User: The target is 5-hydroxyisourate hydrolase from Pseudomonadota: MSGSGRLTTHVLDTTHGRPGAGIAVTLYRIDGERRERLTQTRTNADGRCDAPLLAGADLTPGVYELVFEAGDYFRASGLEIVEPAFLDVVPIRFGVANADQHYHVPLLVSPYSYSTYRGS

The starting nanobody, numbered sequentially along its chain, is: QLQLVESGGGLVQPGGSLRLSCEASGFTDRIPLMGWYRQAPGKQRELVAFIDRSGNTDYADSVKGRFTISRDNAKNTVYLQMNSLRPEDTAIYYCAAIGVRKYRVHIYWGKGTPVTVSS

A model of the two together, with the target as the first chain:
């Protein structure tokens, strides 16, 4: 059934070794040169979104991009950030081939580096 | 069972060197990110260095040029070579491993190894 998949994220603040709580996250669909905003939210206290970013029929095969407002998060945490921030807005572009699967796209982030990984 | 076992801490004079190591065991997946944090008395825990499986590194500004992180992916072991040690490097050093399991990011901590830099 095409409605069984979901898209989720989880942010870890590697600078402090804790969840990236309250970080703004925007999801886009990419279609050629077009970039359509699908949803915009913030992570909760555990660094996750309270609901999947997409679920069911809303998740379709294609190219997506998550955009994290990391600079705003670290400024609010009280770090002194030299401007312009080296990592201010962090995009992760990824593909969904099988919309029946759970796509989990985590962000491990500090002011100077970021990573995403696939795991089970 | 998942374990991170640190070694190599101790007492050293200013200007000296120590090499910390941390072996991860019981992990069934490849560990994407390993590294070190430290906590001095009365201070918040802070990142010291991280290294991914490809060898890309991230260092705290306070240790750049003095500390070098490396890893052995086959042994799931991470090393921290600490040179030109200063009294302000005194802390408990914690190994950390970061993984994604069951659709969550997890950070796993070692028990810590104390490092004291004093004359």
């Amino acid at each position: 059934m095409s409605g069984s998949g979901r898209l989720t994220t989880h942010v870890l603040d590697t600078t402090h070794g804790r969840p990236g709580a309250g970080i703004a996250v925007t999801l886009y669909r990419i279609d050629g040169e077009r970039r359509e905003r699908l949803t915009q939210t913030r992570t909760n206290a555990d660094g996750r979104c309270d609901a999947p970013l997409l679920a069911g029929a809303d998740l379709t095969p294609g190219v997506y991009e998550l955009v994290f407002e990391a600079g705003d998060y670290f400024r609010a945490s009280g770090l002194e950030i030299v401007e312009p921030a080296f990592l201010d807005v962090v995009p992760i572009r990824f593909g969904v081939a099988n919309a029946d699967q759970h796509y989990h796209v985590p962000l491990l982030v500090s002011p100077y580096s970021y990573s995403t990984y696939r795991g089970s | 069972q998942l374990q991170l076992v640190e070694s190599g801490g101790g007492l050293v004079q200013p200007g000296g060197s120590l090499r910390l190591s941390c072996e991860a065991s019981g992990f069934t997946d490849r560990i994407p990110l390993m590294g070190w944090y430290r906590q001095a008395p009365g201070k918040q825990r802070e990142l010291v260095a991280f290294i991914d499986r490809s060898g890309n590194t991230d260092y705290a500004d306070s240790v750049k040029g003095r500390f070098t992180i490396s890893r052995d992916n086959a042994k799931n072991t991470v090393y921290l070579q600490m040179n030109s040690l200063r009294p302000e490097d005194t802390a408990i050093y914690y190994c950390a491993a970061i993984g994604v399991r069951k659709y969550r990011v997890h950070i796993y901590w070692g028990k810590g190894t104390p490092v004291t830099v004093s004359s």

Expert: The structures and binding effects described here, however plausible, are computed rather than measured.

User: What does V100D do in the binder's CDR3?

Expert: V100D is predicted to be advantageous and becomes the incumbent. Valine rests against target P106, whereas aspartate lies against target Y117 and G119 and hydrogen-bonds to Y117. Binder Y103 also gains a backbone hydrogen bond with target S120, so a polar residue here seems to help the loop engage the target's C-terminal tail.

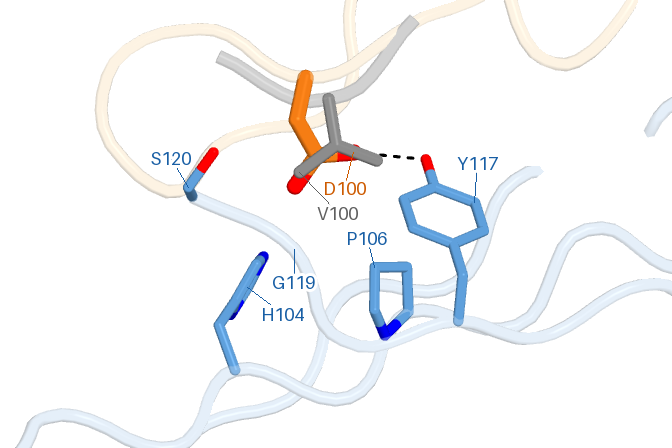
V100D near target P106, Y117 and G119, with the old side chain gray, the new one orange and target residues blue. Each close-up shows one of several predicted models, with close polar atoms joined by dashes; only those that persist from model to model count as bonds in the text.

User: And K102D, in the same loop?

Expert: It is predicted to be tolerated, without a gain, so K102 stays. Lysine and aspartate both only graze target S120, which may be why reversing the charge matters little.

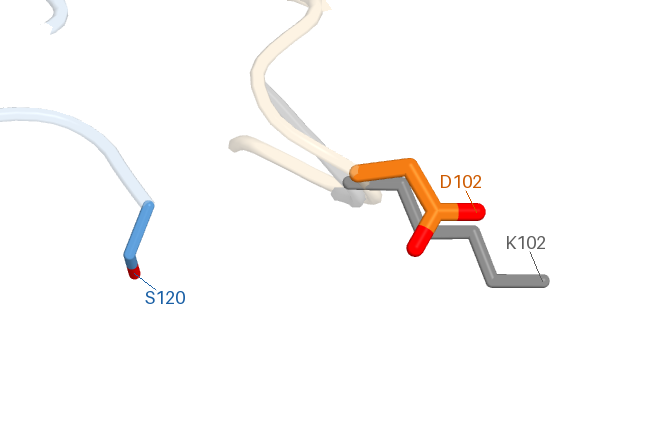
K102D beside target S120.

User: How does P32M in CDR1 fare?

Expert: This mutant is expected to be a stronger binder and takes over as incumbent. Both proline and methionine lean on target Y117, while binder D58 loses its packing against target S113. The longer, flexible methionine may fit the aromatic ring better, though the contacts alone do not explain the gain.

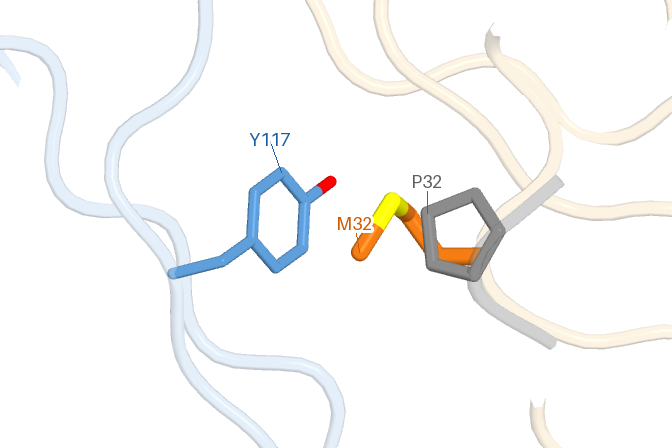
P32M beside target Y117.

User: What about R30Y+D58R+R101P+V105I?

Expert: The combination is predicted to be damaging and is dropped. Y30 loses the arginine's hydrogen bond to target S120, and binder K102 loses its backbone bond there too. R58 gains hydrogen bonds to target T14 and S113, P101 stays peripheral, and I105 keeps valine's partners. Despite some new contacts elsewhere, binder L33 and I98 come away from target L108. No single change can be blamed.

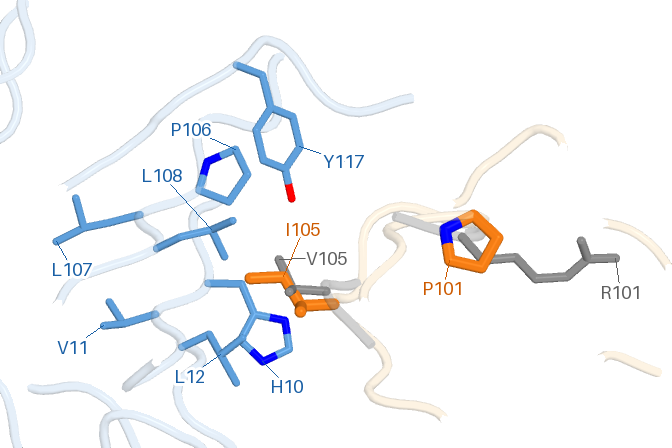
V105I and R101P, with target H10, L12, P106 and L108.

User: What happens with R104E in CDR3?

Expert: R104E is predicted to be tolerated, leaving the incumbent in place. Arginine lies against target H10 and R48, despite sharing the latter's positive charge. Glutamate trades that packing for a salt bridge with R48, and the effects plausibly cancel.

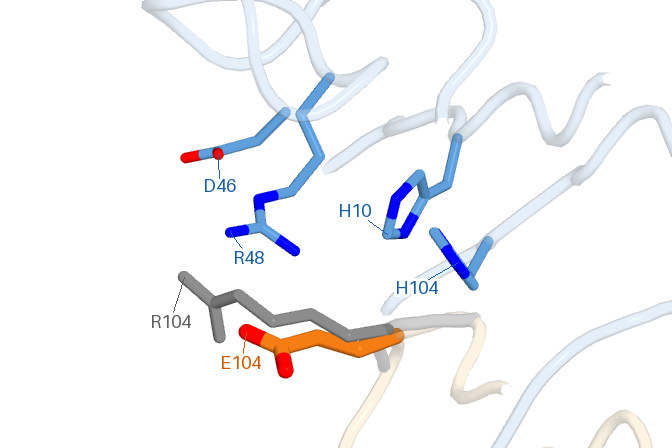
R104E with target H10, D46, R48 and H104.

User: And D29F+M32L+G99V+V105L?

Expert: A weaker binder is expected, so none of these is kept. Position 29 has no lasting target contact either way. L32 loses methionine's packing on target Y117, V99 loses glycine's faint touch there, and L105 lacks valine's contact with target L12. Poorer packing is a possible cause, but this mutant cannot separate the changes.

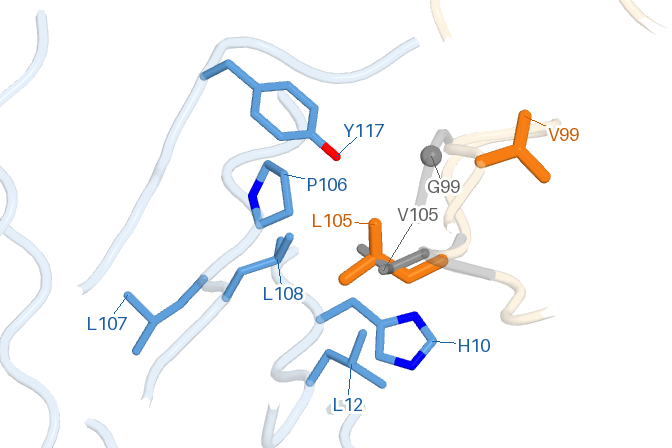
V105L and G99V, with target H10, L12, L108 and Y117.

User: What does D100N do?

Expert: It is predicted to be severely damaging, and D100 stays. Asparagine keeps the packing on target Y117 and G119 and even makes a hydrogen bond to Y117, which the current incumbent lacks. The contacts therefore do not explain the loss. Since the side chains are nearly the same shape, the negative charge may be what counts.

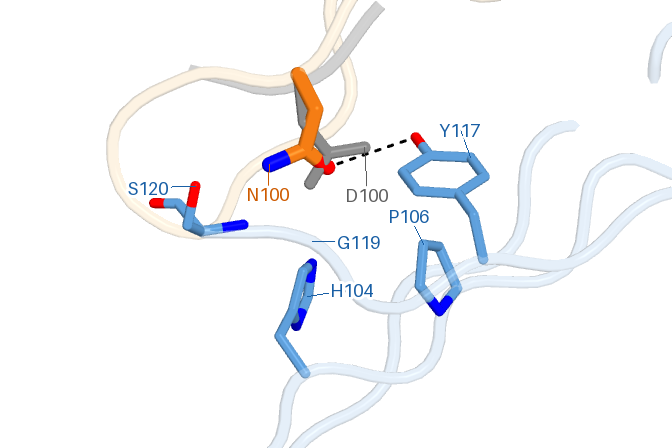
D100N with target Y117, G119 and S120.

User: How about R30L+L33T+K102G+R104A?

Expert: This mutant is expected to be a weaker binder and is set aside. L30 gives up the hydrogen bond to target S120, T33 hardly reaches target L108, and A104 only brushes target H10 and R48, where arginine packs. G102 keeps the backbone bond to target S120, which needs no side chain. The loss may reflect thinner contact at several sites.

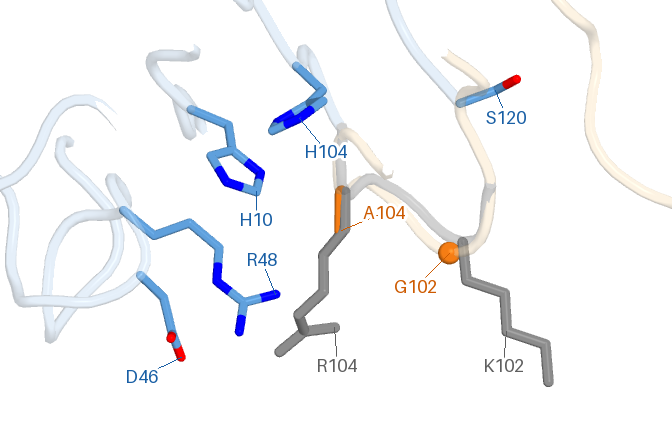
R104A and K102G, with target H10, R48, H104 and S120.

User: What comes of I107L in CDR3?

Expert: I107L is predicted to be advantageous and joins the incumbent. Isoleucine touches target G17, while leucine reaches target L12 as well. Its different branching seems to cover this nonpolar patch better, outweighing the loss of binder K102's backbone bond with target S120.

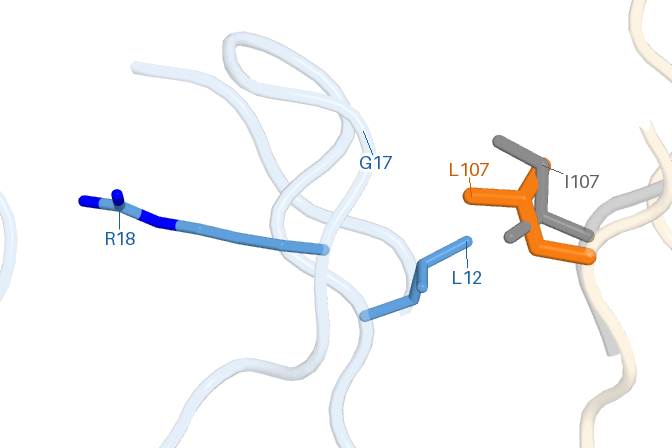
I107L with target L12, G17 and R18.

User: And V105L on its own?

Expert: The change is predicted to be damaging, so valine remains. Leucine preserves the backbone hydrogen bond to target H10 and the packing on target H10, L12, P106 and L108. However, binder D100 loses its hold on target G119 and S120, and binder R104 leaves target H10. The extra bulk may displace the surrounding loop.

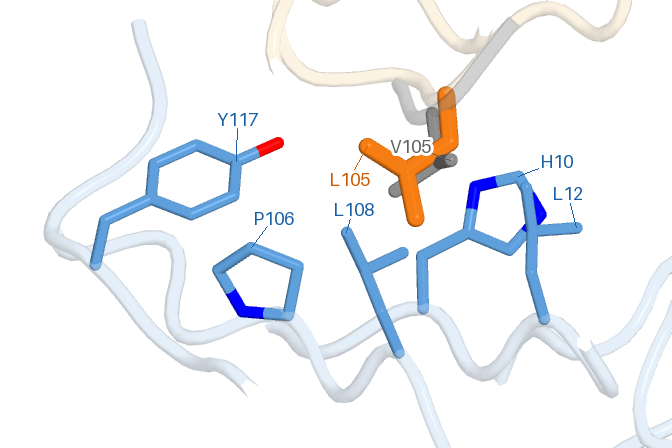
V105L with target H10, L12, P106 and L108.

User: What about Y103M nearby?

Expert: It is predicted to be tolerated but no improvement, and Y103 is retained. Methionine covers the same target residues, H102, H104, G119 and S120, and keeps the backbone bond to H104. Backbone bonds to target S120 appear, while binder R104 slips off target H10. An aromatic ring appears dispensable here.

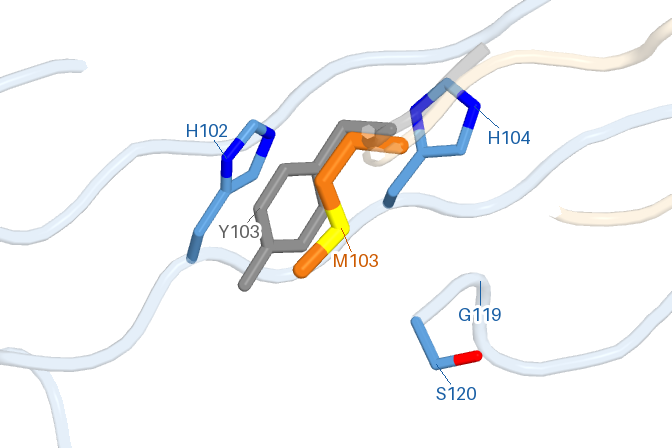
Y103M with target H102, H104, G119 and S120.

User: How does R30S+Y103R+V105T+L107V compare?

Expert: It is expected to be a much weaker binder and is discarded. The mutant has no reliably predicted position on the target, so its contacts cannot be described. In the incumbent, R30 bonds to target R118's backbone, and the other residues cover a surface including target L12, H104 and L108. Making them smaller or more polar together may undermine that fit.

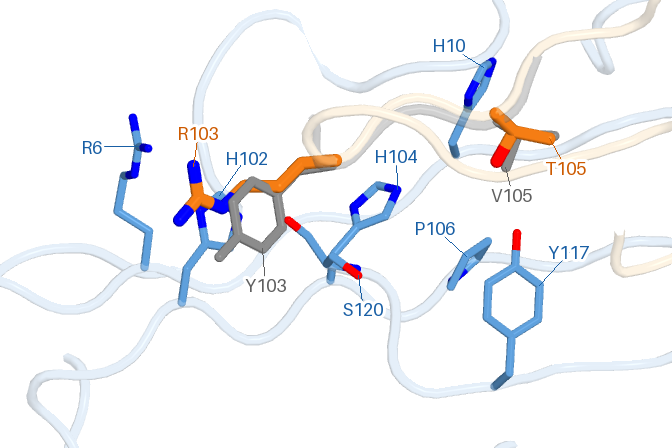
V105T and Y103R, with target H10, H102, H104 and P106.

User: And D58E+I98V+R101K+K102D?

Expert: This set is predicted to be advantageous, and all of it enters the incumbent. In CDR2, E58 hydrogen-bonds to target S110 and S113, where aspartate merely rests against S113. V98 keeps isoleucine's packing on target L12 and L108, K101 skims target S120, and D102 forms a backbone bond with S120. Glutamate's longer reach may suit the serine hydroxyls, but the credit belongs to the set.

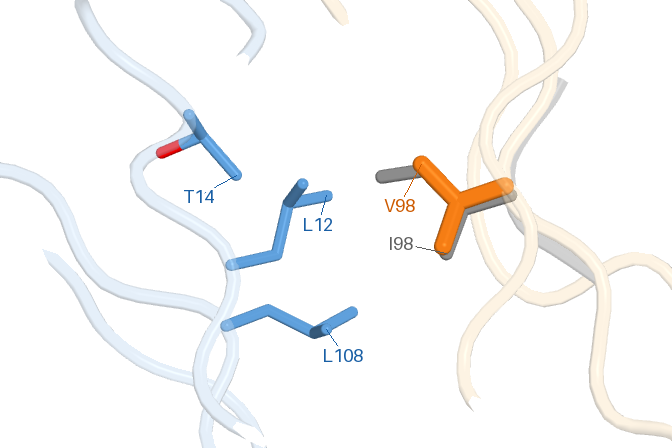
I98V with target L12, T14 and L108.

User: What does R104D do?

Expert: R104D is predicted to be highly damaging, so arginine stays. Aspartate replaces packing on target H10 and R48 with a hydrogen bond and a salt bridge, respectively. Meanwhile, binder Y103 stops packing on target H104, and binder R30 loses its bond to target R118. Given that glutamate is tolerated in an earlier incumbent, the shorter aspartate may pull the loop out of position to reach its partners.

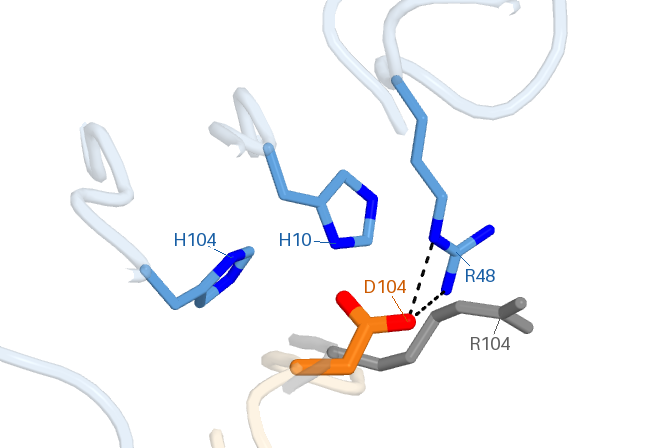
R104D with target H10, R48 and H104.

User: How does V105L behave in this incumbent?

Expert: Again a weaker binder is expected, and V105 is kept. Leucine retains the backbone bond to target H10 but loses target L12. Binder V98, R104 and L107 also lose their packing on target L108, H10 and L12, respectively. This supports the idea that the site has little spare room.

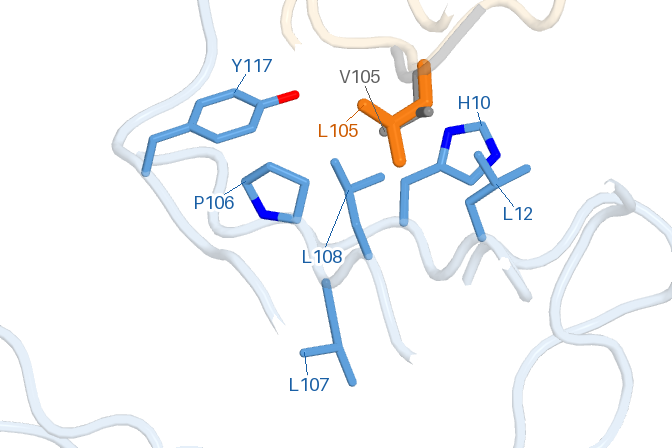
V105L with target H10, L12, P106 and L108.

User: What about D29F+R30S+M32L+R104K?

Expert: Together they are predicted to be very damaging, and the incumbent stands. Position 29 remains out of contact, S30 loses the bond to target R118, and L32 leaves target Y117. K104 loses target H10 while staying beside the like-charged target R48. Binder D100 also detaches from target G119 and S120. New packing by binder F50, R53 and E58 apparently cannot offset the looser grip on the tail.

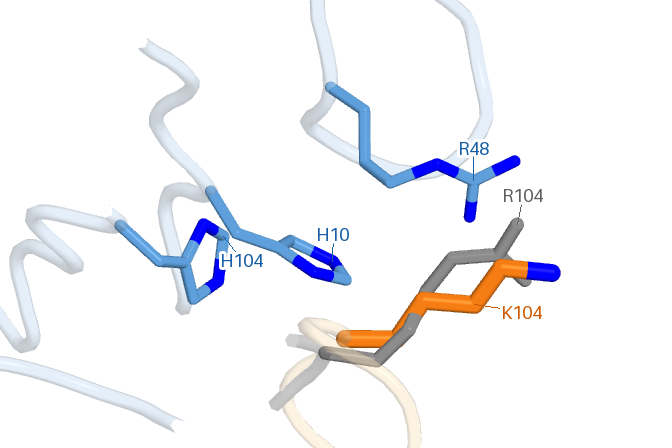
R104K with target H10, R48 and H104.

User: And R30D+E58S+V98W+V105M?

Expert: This mutant is expected to be a far weaker binder and is not carried forward. The larger W98 and M105 keep the valines' partners and add target T14 and Y117, respectively. Yet D30 loses the bond to target R118, S58 those to target S110 and S113, and binder D100 one to target S120. Added bulk seems a poor exchange for these polar links, though the individual effects are unresolved.

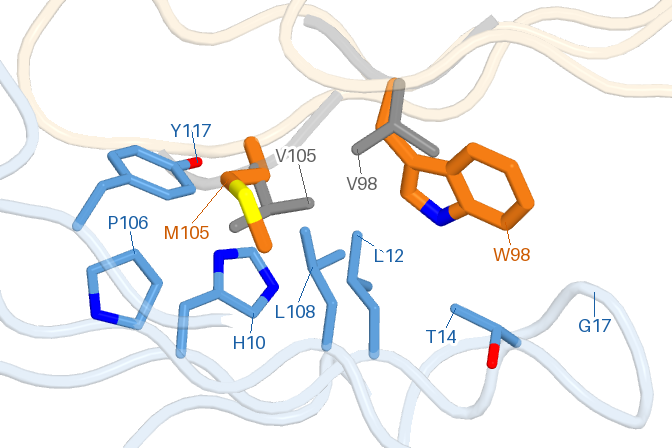
V105M and V98W, with target L12, T14, L108 and Y117.

User: What happens with D100Y?

Expert: It is predicted to be strongly damaging, so aspartate remains. Tyrosine keeps contact with target G119 but swaps target Y117 for H104 and forfeits the hydrogen bonds to target S120. Binder Y103 also loses its backbone bond to target H104. A large neutral ring seems ill suited to the small acid's place beside the tail.

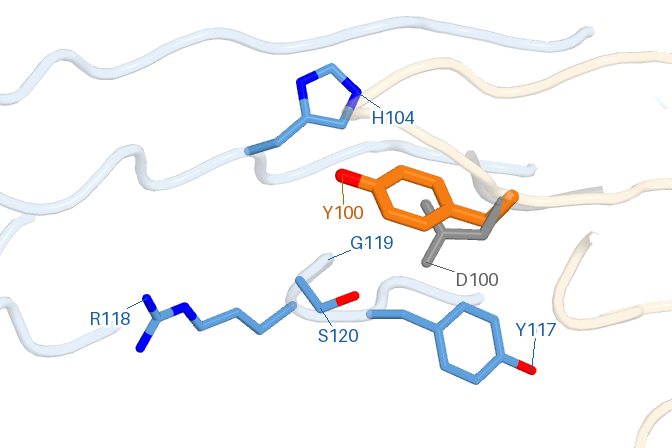
D100Y with target H104, Y117, G119 and S120.

User: What about M32L alone?

Expert: M32L is expected to give a weaker binder, and methionine stays. Both side chains sit against target Y117, so the contacts offer no explanation. Unbranched methionine may simply adapt to the ring better than leucine or proline.

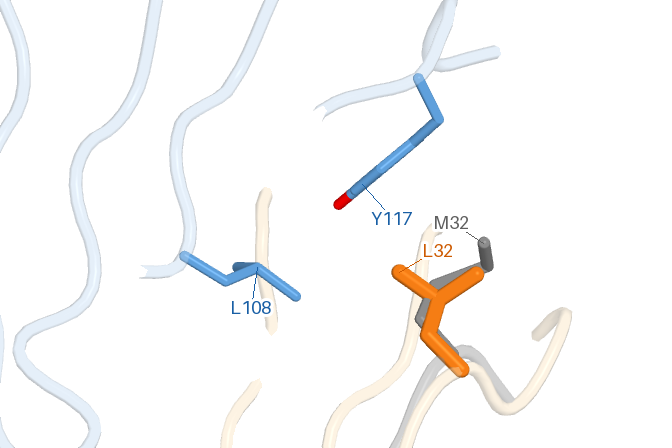
M32L with target L108 and Y117.

User: Which design is best overall?

Expert: The incumbent carrying P32M+D58E+I98V+V100D+R101K+K102D+I107L is expected to be a much stronger binder than the starting nanobody, and its interface is predicted with confidence. Its sequence is: QLQLVESGGGLVQPGGSLRLSCEASGFTDRIMLMGWYRQAPGKQRELVAFIDRSGNTEYADSVKGRFTISRDNAKNTVYLQMNSLRPEDTAIYYCAAVGDKDYRVHLYWGKGTPVTVSS

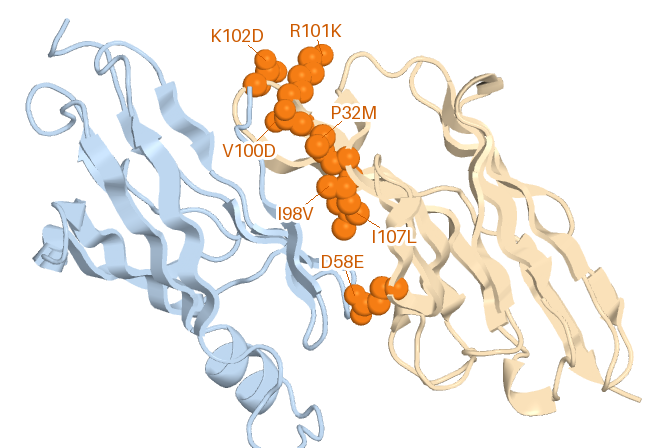
The whole final complex, with the target pale blue, the binder pale orange and side chains that differ from the start as orange spheres.

User: What does this target want from a binder?

Expert: The predictions favor closely fitted nonpolar side chains over target L12, P106 and L108: valine at binder 105 and leucine at 107, supported by L33 and V98. At the target's tail, from Y117 to S120, they favor aspartate at binder 100 and methionine at 32, with binder R30 bonding to the target backbone.

Binder 103 accepts tyrosine or methionine against target H102 and H104, binder 104 accepts a long arginine or glutamate beside target R48, and binder 102 seems to contribute mainly its backbone. Binder E58 pairs with target S110 and S113, though its benefit is never isolated. Framework residues Y37, L47 and W109 contact target T14, T15 and G17, with no alternatives tested.

The predictions argue against removing the charge at binder 100, shortening 104 to aspartate, or placing leucine at 32 or 105. They also suggest that a new salt bridge or extra packing is worth little when neighboring contacts are lost to make it.